# Varying a minibinder against a CDI immunity protein

The target was a CDI immunity protein domain-containing protein from Pseudomonadota, and the sequence used here may represent just one domain of it. Its binding site combined strands bearing aromatic and other hydrophobic side chains with loops rich in acidic ones.

Target sequence: MNEYLFENINYENDDEWVLKDFFNSLHLQGKLLYGVDNIIKRCGFVINETYCHYPDLQDIDPEFHFEGIMFGVWEGEKIVPEAIGFKYTKLACEKYLKLHPEDSNKVNEFLEKILS

Starting minibinder, 71 residues: MTRAELLAELRELQESFARNLAATEERVLREAAEAGRPDEPRMPPQDENRFIVIVAVHERRIRKVLVALAQ

Predicted structure:
């Protein structure tokens, strides 16, 4: 079942639309749980045009010396504080659980890690 | 953007990516030598993930310009 986790995104006025699209994209690709696991571990990853990146102080380009978490989709990219990144990770998990109650054990495990 | 501006942006993006790849190679070689493995350069697992994402960012930027040139 391919439903959006975040619906009715206001692309003009929502400063965090990239994060909503990021989690929607992971869900549509069947990779939400994989992505959440990596975010909790602070480990970057790429799924096609969707990516999550953590600061890389060893990279030559200063744009990767940021603070926070970088989220990317085809249409946009945004760096947010970790607290905002984990807020939307939690929201994505909660919405995922409603659509996929069969995964409740794994989702609740993730939610406990995010909230702790 | 005009076609000329897109071609200039493409060149700049390719040059930036090439500089990043060269710097990454230099770092990997230096770290291997410092670890006593000059004949066995390799990227540590913790750096590999970060590098994969950096490559994806550069490829996305280049691809967006290529798509614009095709229109």
């Amino acid at each position: 079942m391919n439903e959006y986790l975040f619906e009715n995104i206001n692309y003009e006025n929502d400063d965090e639309w990239v994060l909503k699209d990021f989690f929607n994209s992971l869900h549509l690709q069947g990779k939400l749980l994989y992505g959440v696991d990596n975010i909790i571990k602070r480990c970057g990853f790429v799924i096609n045009e969707t990516y999550c990146h953590y600061p890389d102080l060893q990279d030559i380009d200063p744009e990767f010396h940021f603070e926070g978490i970088m989220f990317g989709v085809w249409e946009g990219e945004k760096i947010v504080p970790e607290a905002i990144g984990f807020k939307y990770t939690k929201l994505a998990c909660e919405k995922y659980l409603k659509l996929h109650p069969e995964d409740s054990n794994k989702v609740n495990e993730f939610l406990e890690k995010i909230l702790s | 953007m005009t076609r000329a501006e897109l071609l200039a942006e493409l060149r700049e993006l390719q040059e930036s990516f090439a500089r990043n790849l060269a710097a990454t190679e230099e770092r990997v070689l230096r770290e291997a030598a410092e670890a006593g493995r000059p004949d066995e350069p390799r990227m540590p697992p913790q750096d590999e993930n970060r590098f994969i994402v950096i490559v994806a960012v550069h490829e996305r930027r280049i691809r967006k310009v290529l798509v614009a040139l095709a229109q």

The starting binder met this site with two helices. Helix 2 supplied most of the interface, crossing the target's strand residues Val46, Tyr51 and His53 and reaching its loop residues Asp56, Phe64 and Trp74. Helix 1 lay beside the target's loop from Gln58 to Asp61.

All structures and outcomes here were computed rather than measured, with each effect resting on a prediction model's assessment of the interface. Each round made one or more replacements in the running best, and only a variant that ranked higher took its place.

Round 1. Next to the running best, the I54L variant was predicted to bind the target worse. The binder's Ile54, on helix 2, had nestled among the target's His53, Asp56, Asp59 and Phe64. Leucine has the same volume but branches farther from the backbone, so it may have fitted that space less well. The variant could not be placed reliably on the target, which left its contacts unknown.

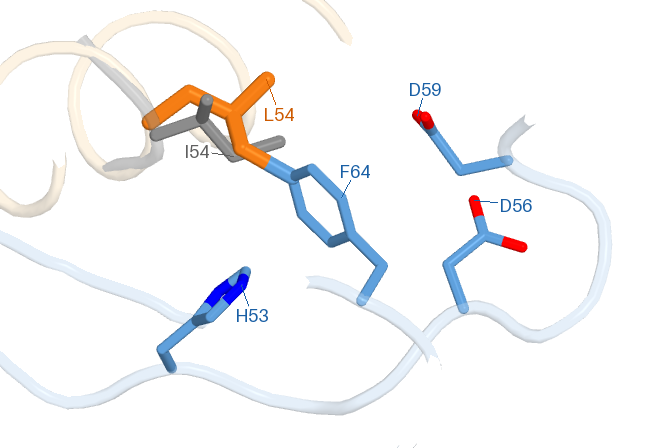
The I54L replacement, with the old side chain in gray, the new one in orange, and the target's His53, Asp56, Asp59 and Phe64 in blue. These views use one predicted model apiece and draw its polar contacts as dashes; the description keeps to bonds found in a majority of the models.

Round 2. The computed effect of R50N on binding was strongly negative. Arg50, on the binder's helix 2, had leaned against the target's Asp56 and formed a salt bridge with it. Asparagine is shorter and uncharged, and no trustworthy arrangement of the complex emerged with it. In this version of the binder, the charge pair plausibly helped hold the helix in position.

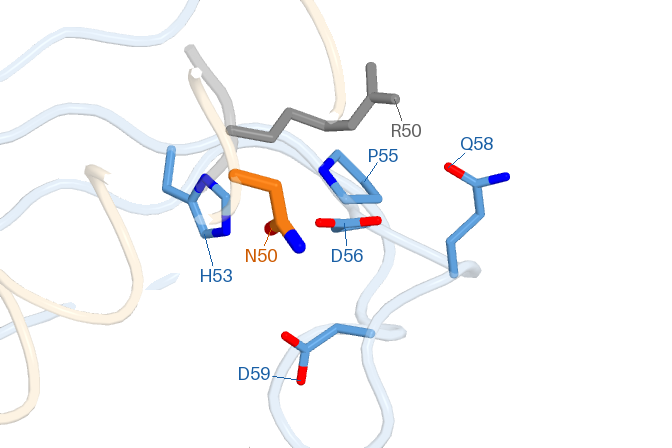
R50N, with the variant superimposed on the earlier design's pose, beside the target's His53, Pro55, Asp56, Gln58 and Asp59.

Round 3. When A23I, I52L and I54H were made together, predicted binding went down. On binder helix 1, Ala23 had rested against the target's Ile60. On helix 2, Ile52 had only grazed the target's Val46, while Ile54 had sat against its His53, Asp56, Asp59 and Phe64. Crowding at position 23 or a polar ring at 54 could have hurt, but the variant's placement was uncertain and no single replacement could be blamed.

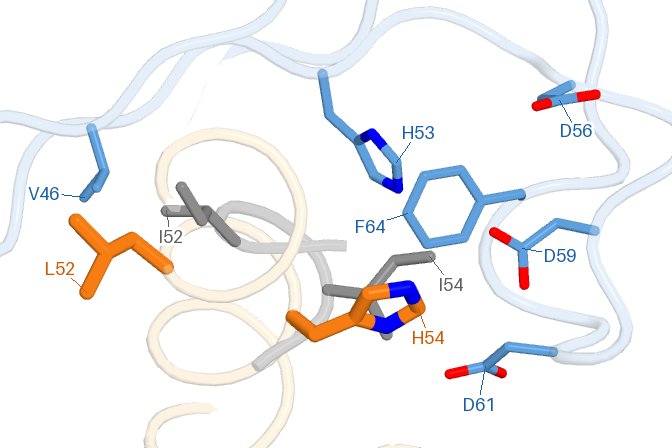
I54H and I52L, shown with the target's Val46, His53, Asp56, Asp59, Asp61 and Phe64.

Round 4. Modelled engagement of the target by the R50I variant waned sharply. Isoleucine offered a hydrophobic surface, but nothing to replace the salt bridge from the binder's Arg50 to the target's Asp56, and the prediction settled on no dependable binding mode. A polar and a nonpolar substitute had now both fared badly, suggesting that the starting design relied on arginine's charge or reach.

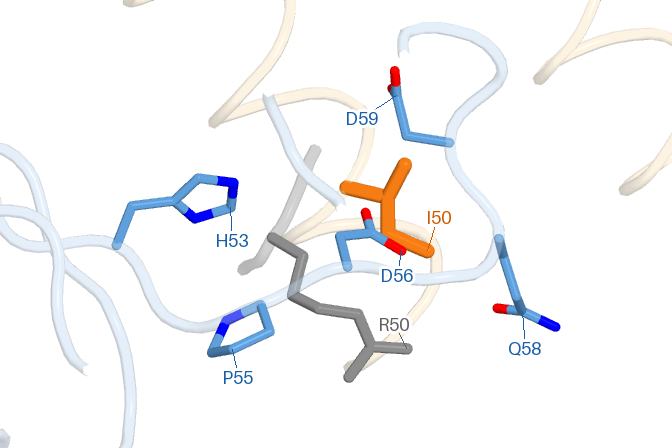
R50I, overlaid on the earlier design's pose, with the target's His53, Pro55, Asp56, Gln58 and Asp59.

Round 5. For the H58Y variant, predicted affinity improved. His58, on binder helix 2, had only brushed the target's Asp61 and Phe64. The longer tyrosine hydrogen-bonded to Asp61 and set its ring against Phe64, although the binder's Asn49 lost its packing against the target's Cys43. An aromatic ring tipped with a hydroxyl seemed to suit this partly oily, partly acidic spot, at least in this design. H58Y was carried forward.

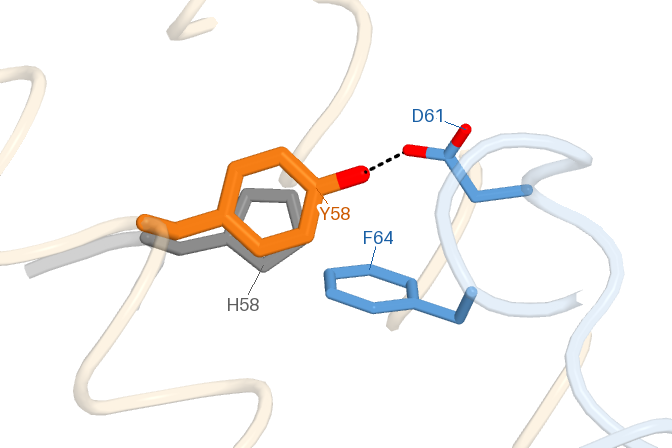
H58Y beside the target's Asp61 and Phe64.

Round 6. The likely effect of R50N, now made alongside Tyr58, was that binding got much weaker. The replacement again removed the charge that paired with the target's Asp56, and again the binder could not be positioned with confidence. Whatever its Tyr58 contributed was apparently too little to cover the loss.

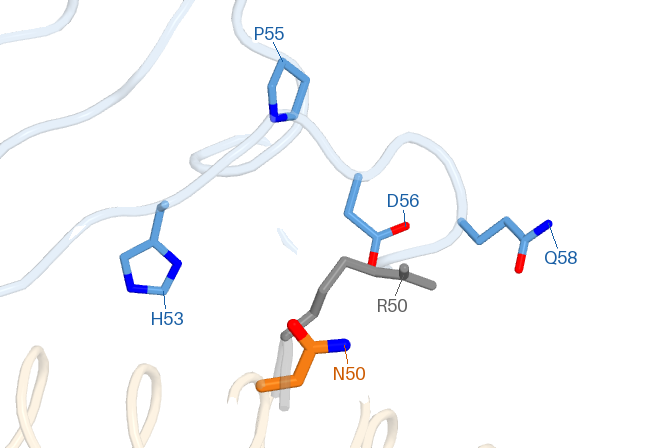
R50N with the target's His53, Pro55, Asp56 and Gln58.

Round 7. Compared with the running best, the D47Y variant was expected to bind far worse. Asp47, near the start of binder helix 2, had made only glancing contact with the target's Gln58, and the variant yielded no reliable complex. A bulky ring may have been hard to accommodate there, but so faint a contact did not explain so large a drop.

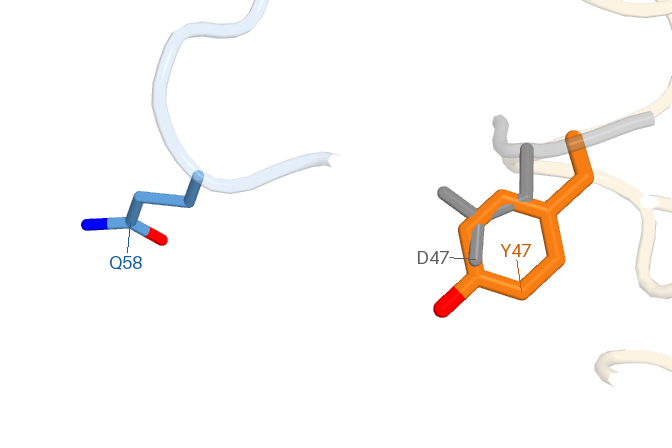
D47Y next to the target's Gln58.

Round 8. The predicted effect of R60I on binding was positive. Arg60, on binder helix 2, had lain against the target's Tyr51 and Trp74 and hydrogen-bonded to the backbone of its Val73 and Trp74. Isoleucine gave up those bonds, kept the aromatic neighbours and added packing against the target's Glu49, while the binder's Val53 lost touch with Tyr51. A compact hydrophobic side chain probably suited this aromatic patch better than a flexible, charged one. R60I was kept.

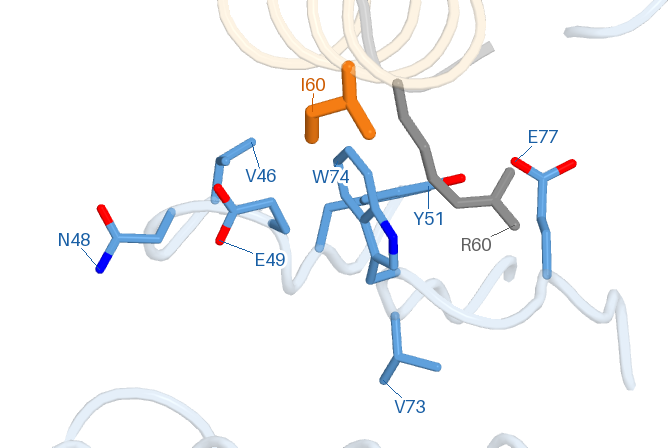
R60I among target residues including Val46, Glu49, Tyr51, Val73 and Trp74.

Round 9. With V57I made in this binder, computed binding went up. Val57, in the middle of helix 2, had touched the target's Tyr51 and Phe64. Isoleucine retained these and also reached the target's His53. Its extra carbon presumably filled space between the rings while preserving valine's branched shape. V57I joined H58Y and R60I in the running best.

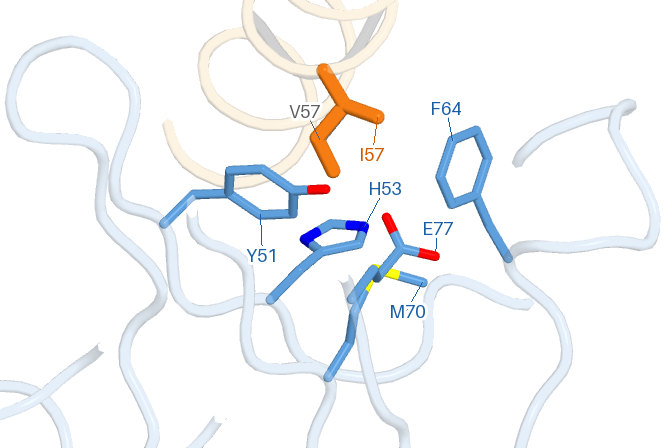
V57I with the target's Tyr51, His53, Phe64, Met70 and Glu77.

Round 10. Predicted engagement of the target by the Y58H variant persisted almost unchanged. The restored histidine lacked tyrosine's hydrogen bond to the target's Asp61 but still lay against its Phe64, and the binder's Asn20 picked up a hydrogen bond to Asp61. That exchange, or the new isoleucines nearby, may have made tyrosine less important than in round 5. With no gain from the swap, Tyr58 stayed.

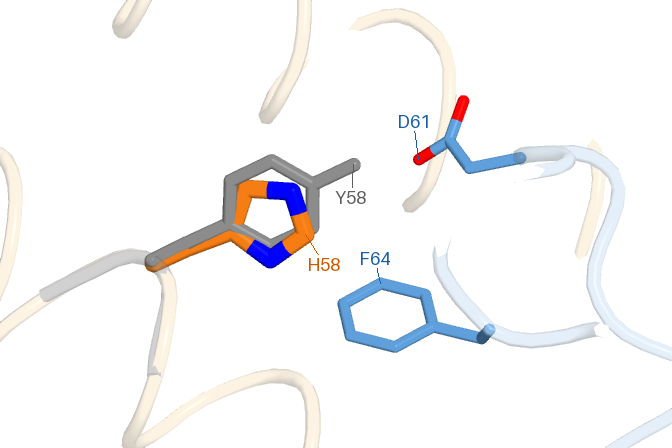
Y58H beside the target's Asp61 and Phe64.

Round 11. For the R27Y variant, modelled affinity declined. Arg27, on binder helix 1, had run alongside the target's Gln58 and hydrogen-bonded to its backbone. Tyrosine found no lasting contact with the target. Its rigid ring probably could not follow the path by which arginine delivered a hydrogen bond donor to the loop.

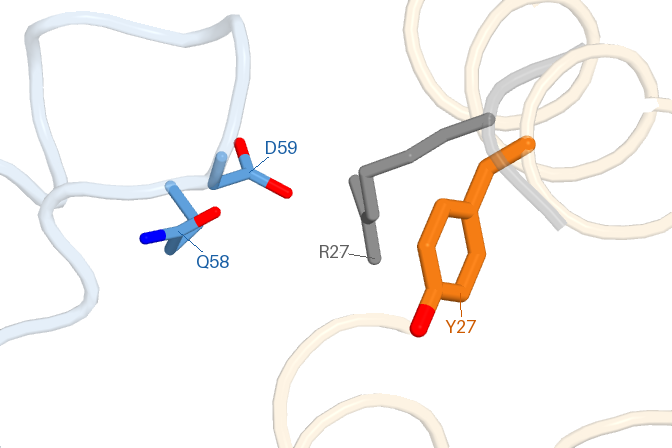
R27Y near the target's Gln58 and Asp59.

Round 12. The expected effect of combining N20Y, R27E and Y58H was much weaker binding. On binder helix 1, Tyr20 gave up asparagine's hydrogen bond to the target's Asp59 and merely skimmed that residue and Ile60, while Glu27 lost arginine's hold on the target's Gln58. His58 stayed against the target's Phe64 without bonding to Asp61. The binder's Ile54 also came away from the target's Asp56 and Asp59, and its Ile57 from Phe64. Since Y58H alone had been neutral, the helix 1 replacements were the likelier cause, perhaps partly because the acidic loop repelled glutamate, but their shares could not be separated.

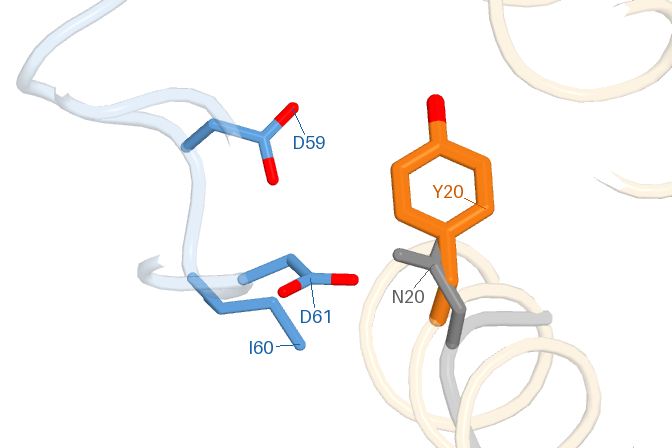
N20Y with the target's Asp59, Ile60 and Asp61.

Round 13. Next to the running best, the variant carrying L7E, R50N and I54M was predicted to bind better. Position 7, on binder helix 1, had no persistent target contact before or after. Asn50 lost the salt bridge to the target's Asp56 but sat against that residue and His53. Met54 kept the target's Phe64 while shedding isoleucine's contacts with His53, Asp56 and Asp59. These contacts did not explain the gain, especially as R50N alone had twice been very costly. Flexible methionine may have let asparagine settle differently, or the binder's Ile57 and Ile60 may have made the salt bridge dispensable. None of the three replacements could be credited individually, and all were carried forward.

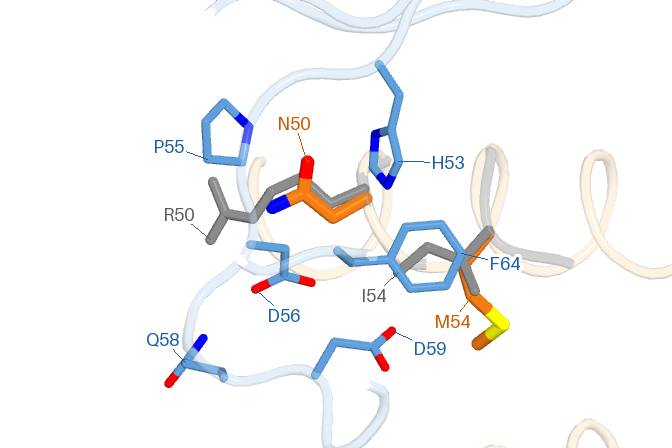
I54M and R50N with the target's His53, Pro55, Asp56, Gln58, Asp59 and Phe64.

Round 14. The computed effect of Y58T on binding was roughly neutral. The small threonine lost tyrosine's contacts with the target's Asp61 and Phe64 and made no stable ones of its own. The binder's Ile57 also slipped off Phe64, while its Ser16 gained a hydrogen bond to Asp61. As in round 10, helix 1 may have compensated by supplying a partner for that aspartate. Tyr58 was retained.

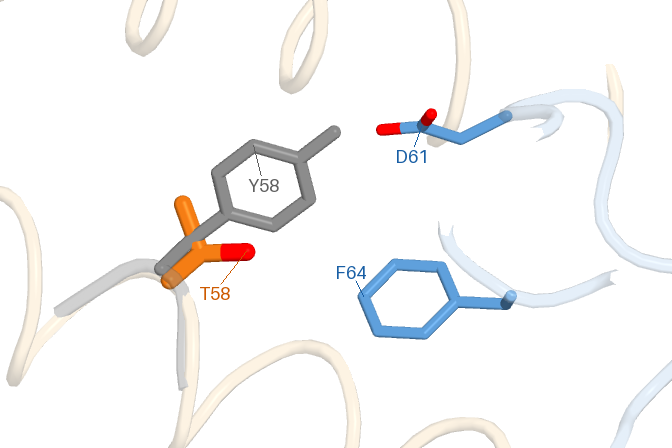
Y58T alongside the target's Asp61 and Phe64.

Round 15. When R27S was made, predicted binding went down. Serine kept neither arginine's packing against the target's Gln58 nor its bond to that residue's backbone, and a hydrogen bond from the binder's Asp47 to Gln58 disappeared too. With both a large ring and a small polar group falling short, position 27 appeared to need arginine's long, flexible reach.

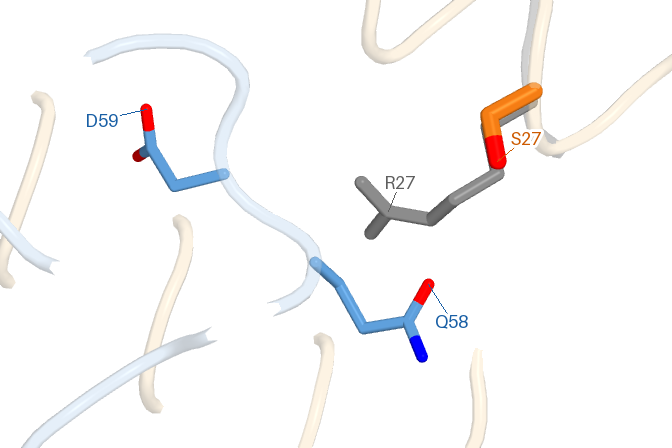
R27S near the target's Gln58 and Asp59.

Round 16. Modelled engagement of the target by the V53H variant waned greatly. Val53, on binder helix 2, had fitted against the target's Gly44, Phe45 and His53. The new histidine touched the target's Gly44, Phe45 and Val46 and hydrogen-bonded to the Gly44 backbone. Meanwhile, the binder's Asn49 lost its own bond to that backbone, its Asn50 left the target's His53, and its Ile60 left the target's Trp74. Such scattered losses suggested that the larger ring had nudged the helix out of its seat.

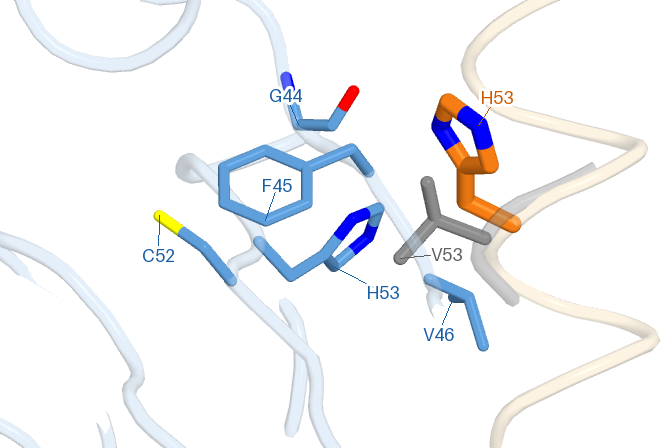
V53H with the target's Gly44, Phe45, Val46, Cys52 and His53.

Round 17. For the Y58H variant of the updated binder, predicted affinity held about steady. Histidine again stayed against the target's Phe64, and the binder's Asn20 again took over hydrogen bonding to the target's Asp61. The binder's Arg27 lost its bond to the target's Gln58 backbone, hinting that this bond was not the whole of arginine's value. The running best was unchanged.

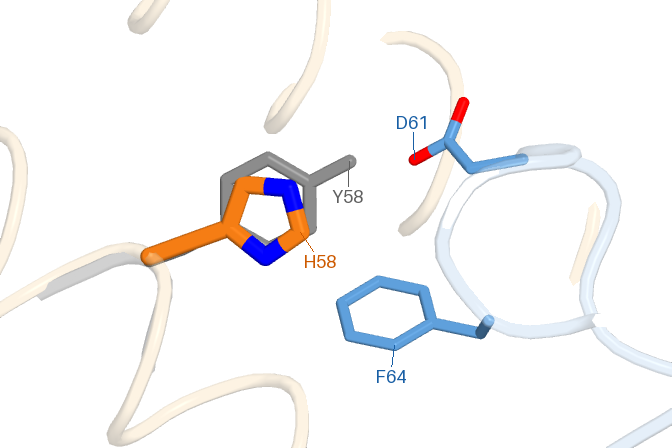
Y58H shown with the target's Asp61 and Phe64.

The best design overall was the one from round 13, carrying L7E, R50N, I54M, V57I, H58Y and R60I. It ranked far above the start in predicted binding, and its interface was modelled with confidence.

Final sequence: MTRAELEAELRELQESFARNLAATEERVLREAAEAGRPDEPRMPPQDENNFIVMVAIYEIRIRKVLVALAQ

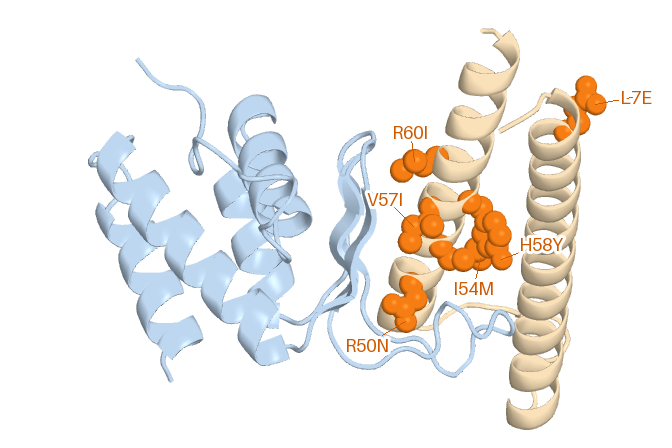
The whole final complex, with the target in pale blue, the binder in pale orange and the side chains that differ from the start as orange spheres.

Against this target, the predictions favored a compact hydrophobic face on binder helix 2. That meant valine at 53 against the target's Gly44, Phe45 and His53, isoleucine at 57 among its Tyr51, His53 and Phe64, and isoleucine at 60 beside its Tyr51 and Trp74. The binder's Ala56 and Val67 extended this face, though neither was varied. Tyrosine at 58 helped early, but histidine or threonine served about as well in later designs.

Around that face, the predictions favored polar partners for the target's loops, notably arginine at binder position 27 for the target's Gln58. The best design also kept hydrogen bonds from its Asn20, Asp47 and Asn49, and untested salt bridges from its Arg61 to the target's Glu63 and Glu77 and from its Arg63 to the target's Glu49. Binder positions 50 and 54 appeared to depend on context: arginine and isoleucine were preferred in the early designs, whereas asparagine and methionine came out ahead together, alongside Glu7, once Ile57 and Ile60 were present.

The predictions argued against histidine at binder position 53, tyrosine at 47, replacing Arg27, and leucine at 54 in the starting design. They also argued against removing Arg50 without supporting changes elsewhere.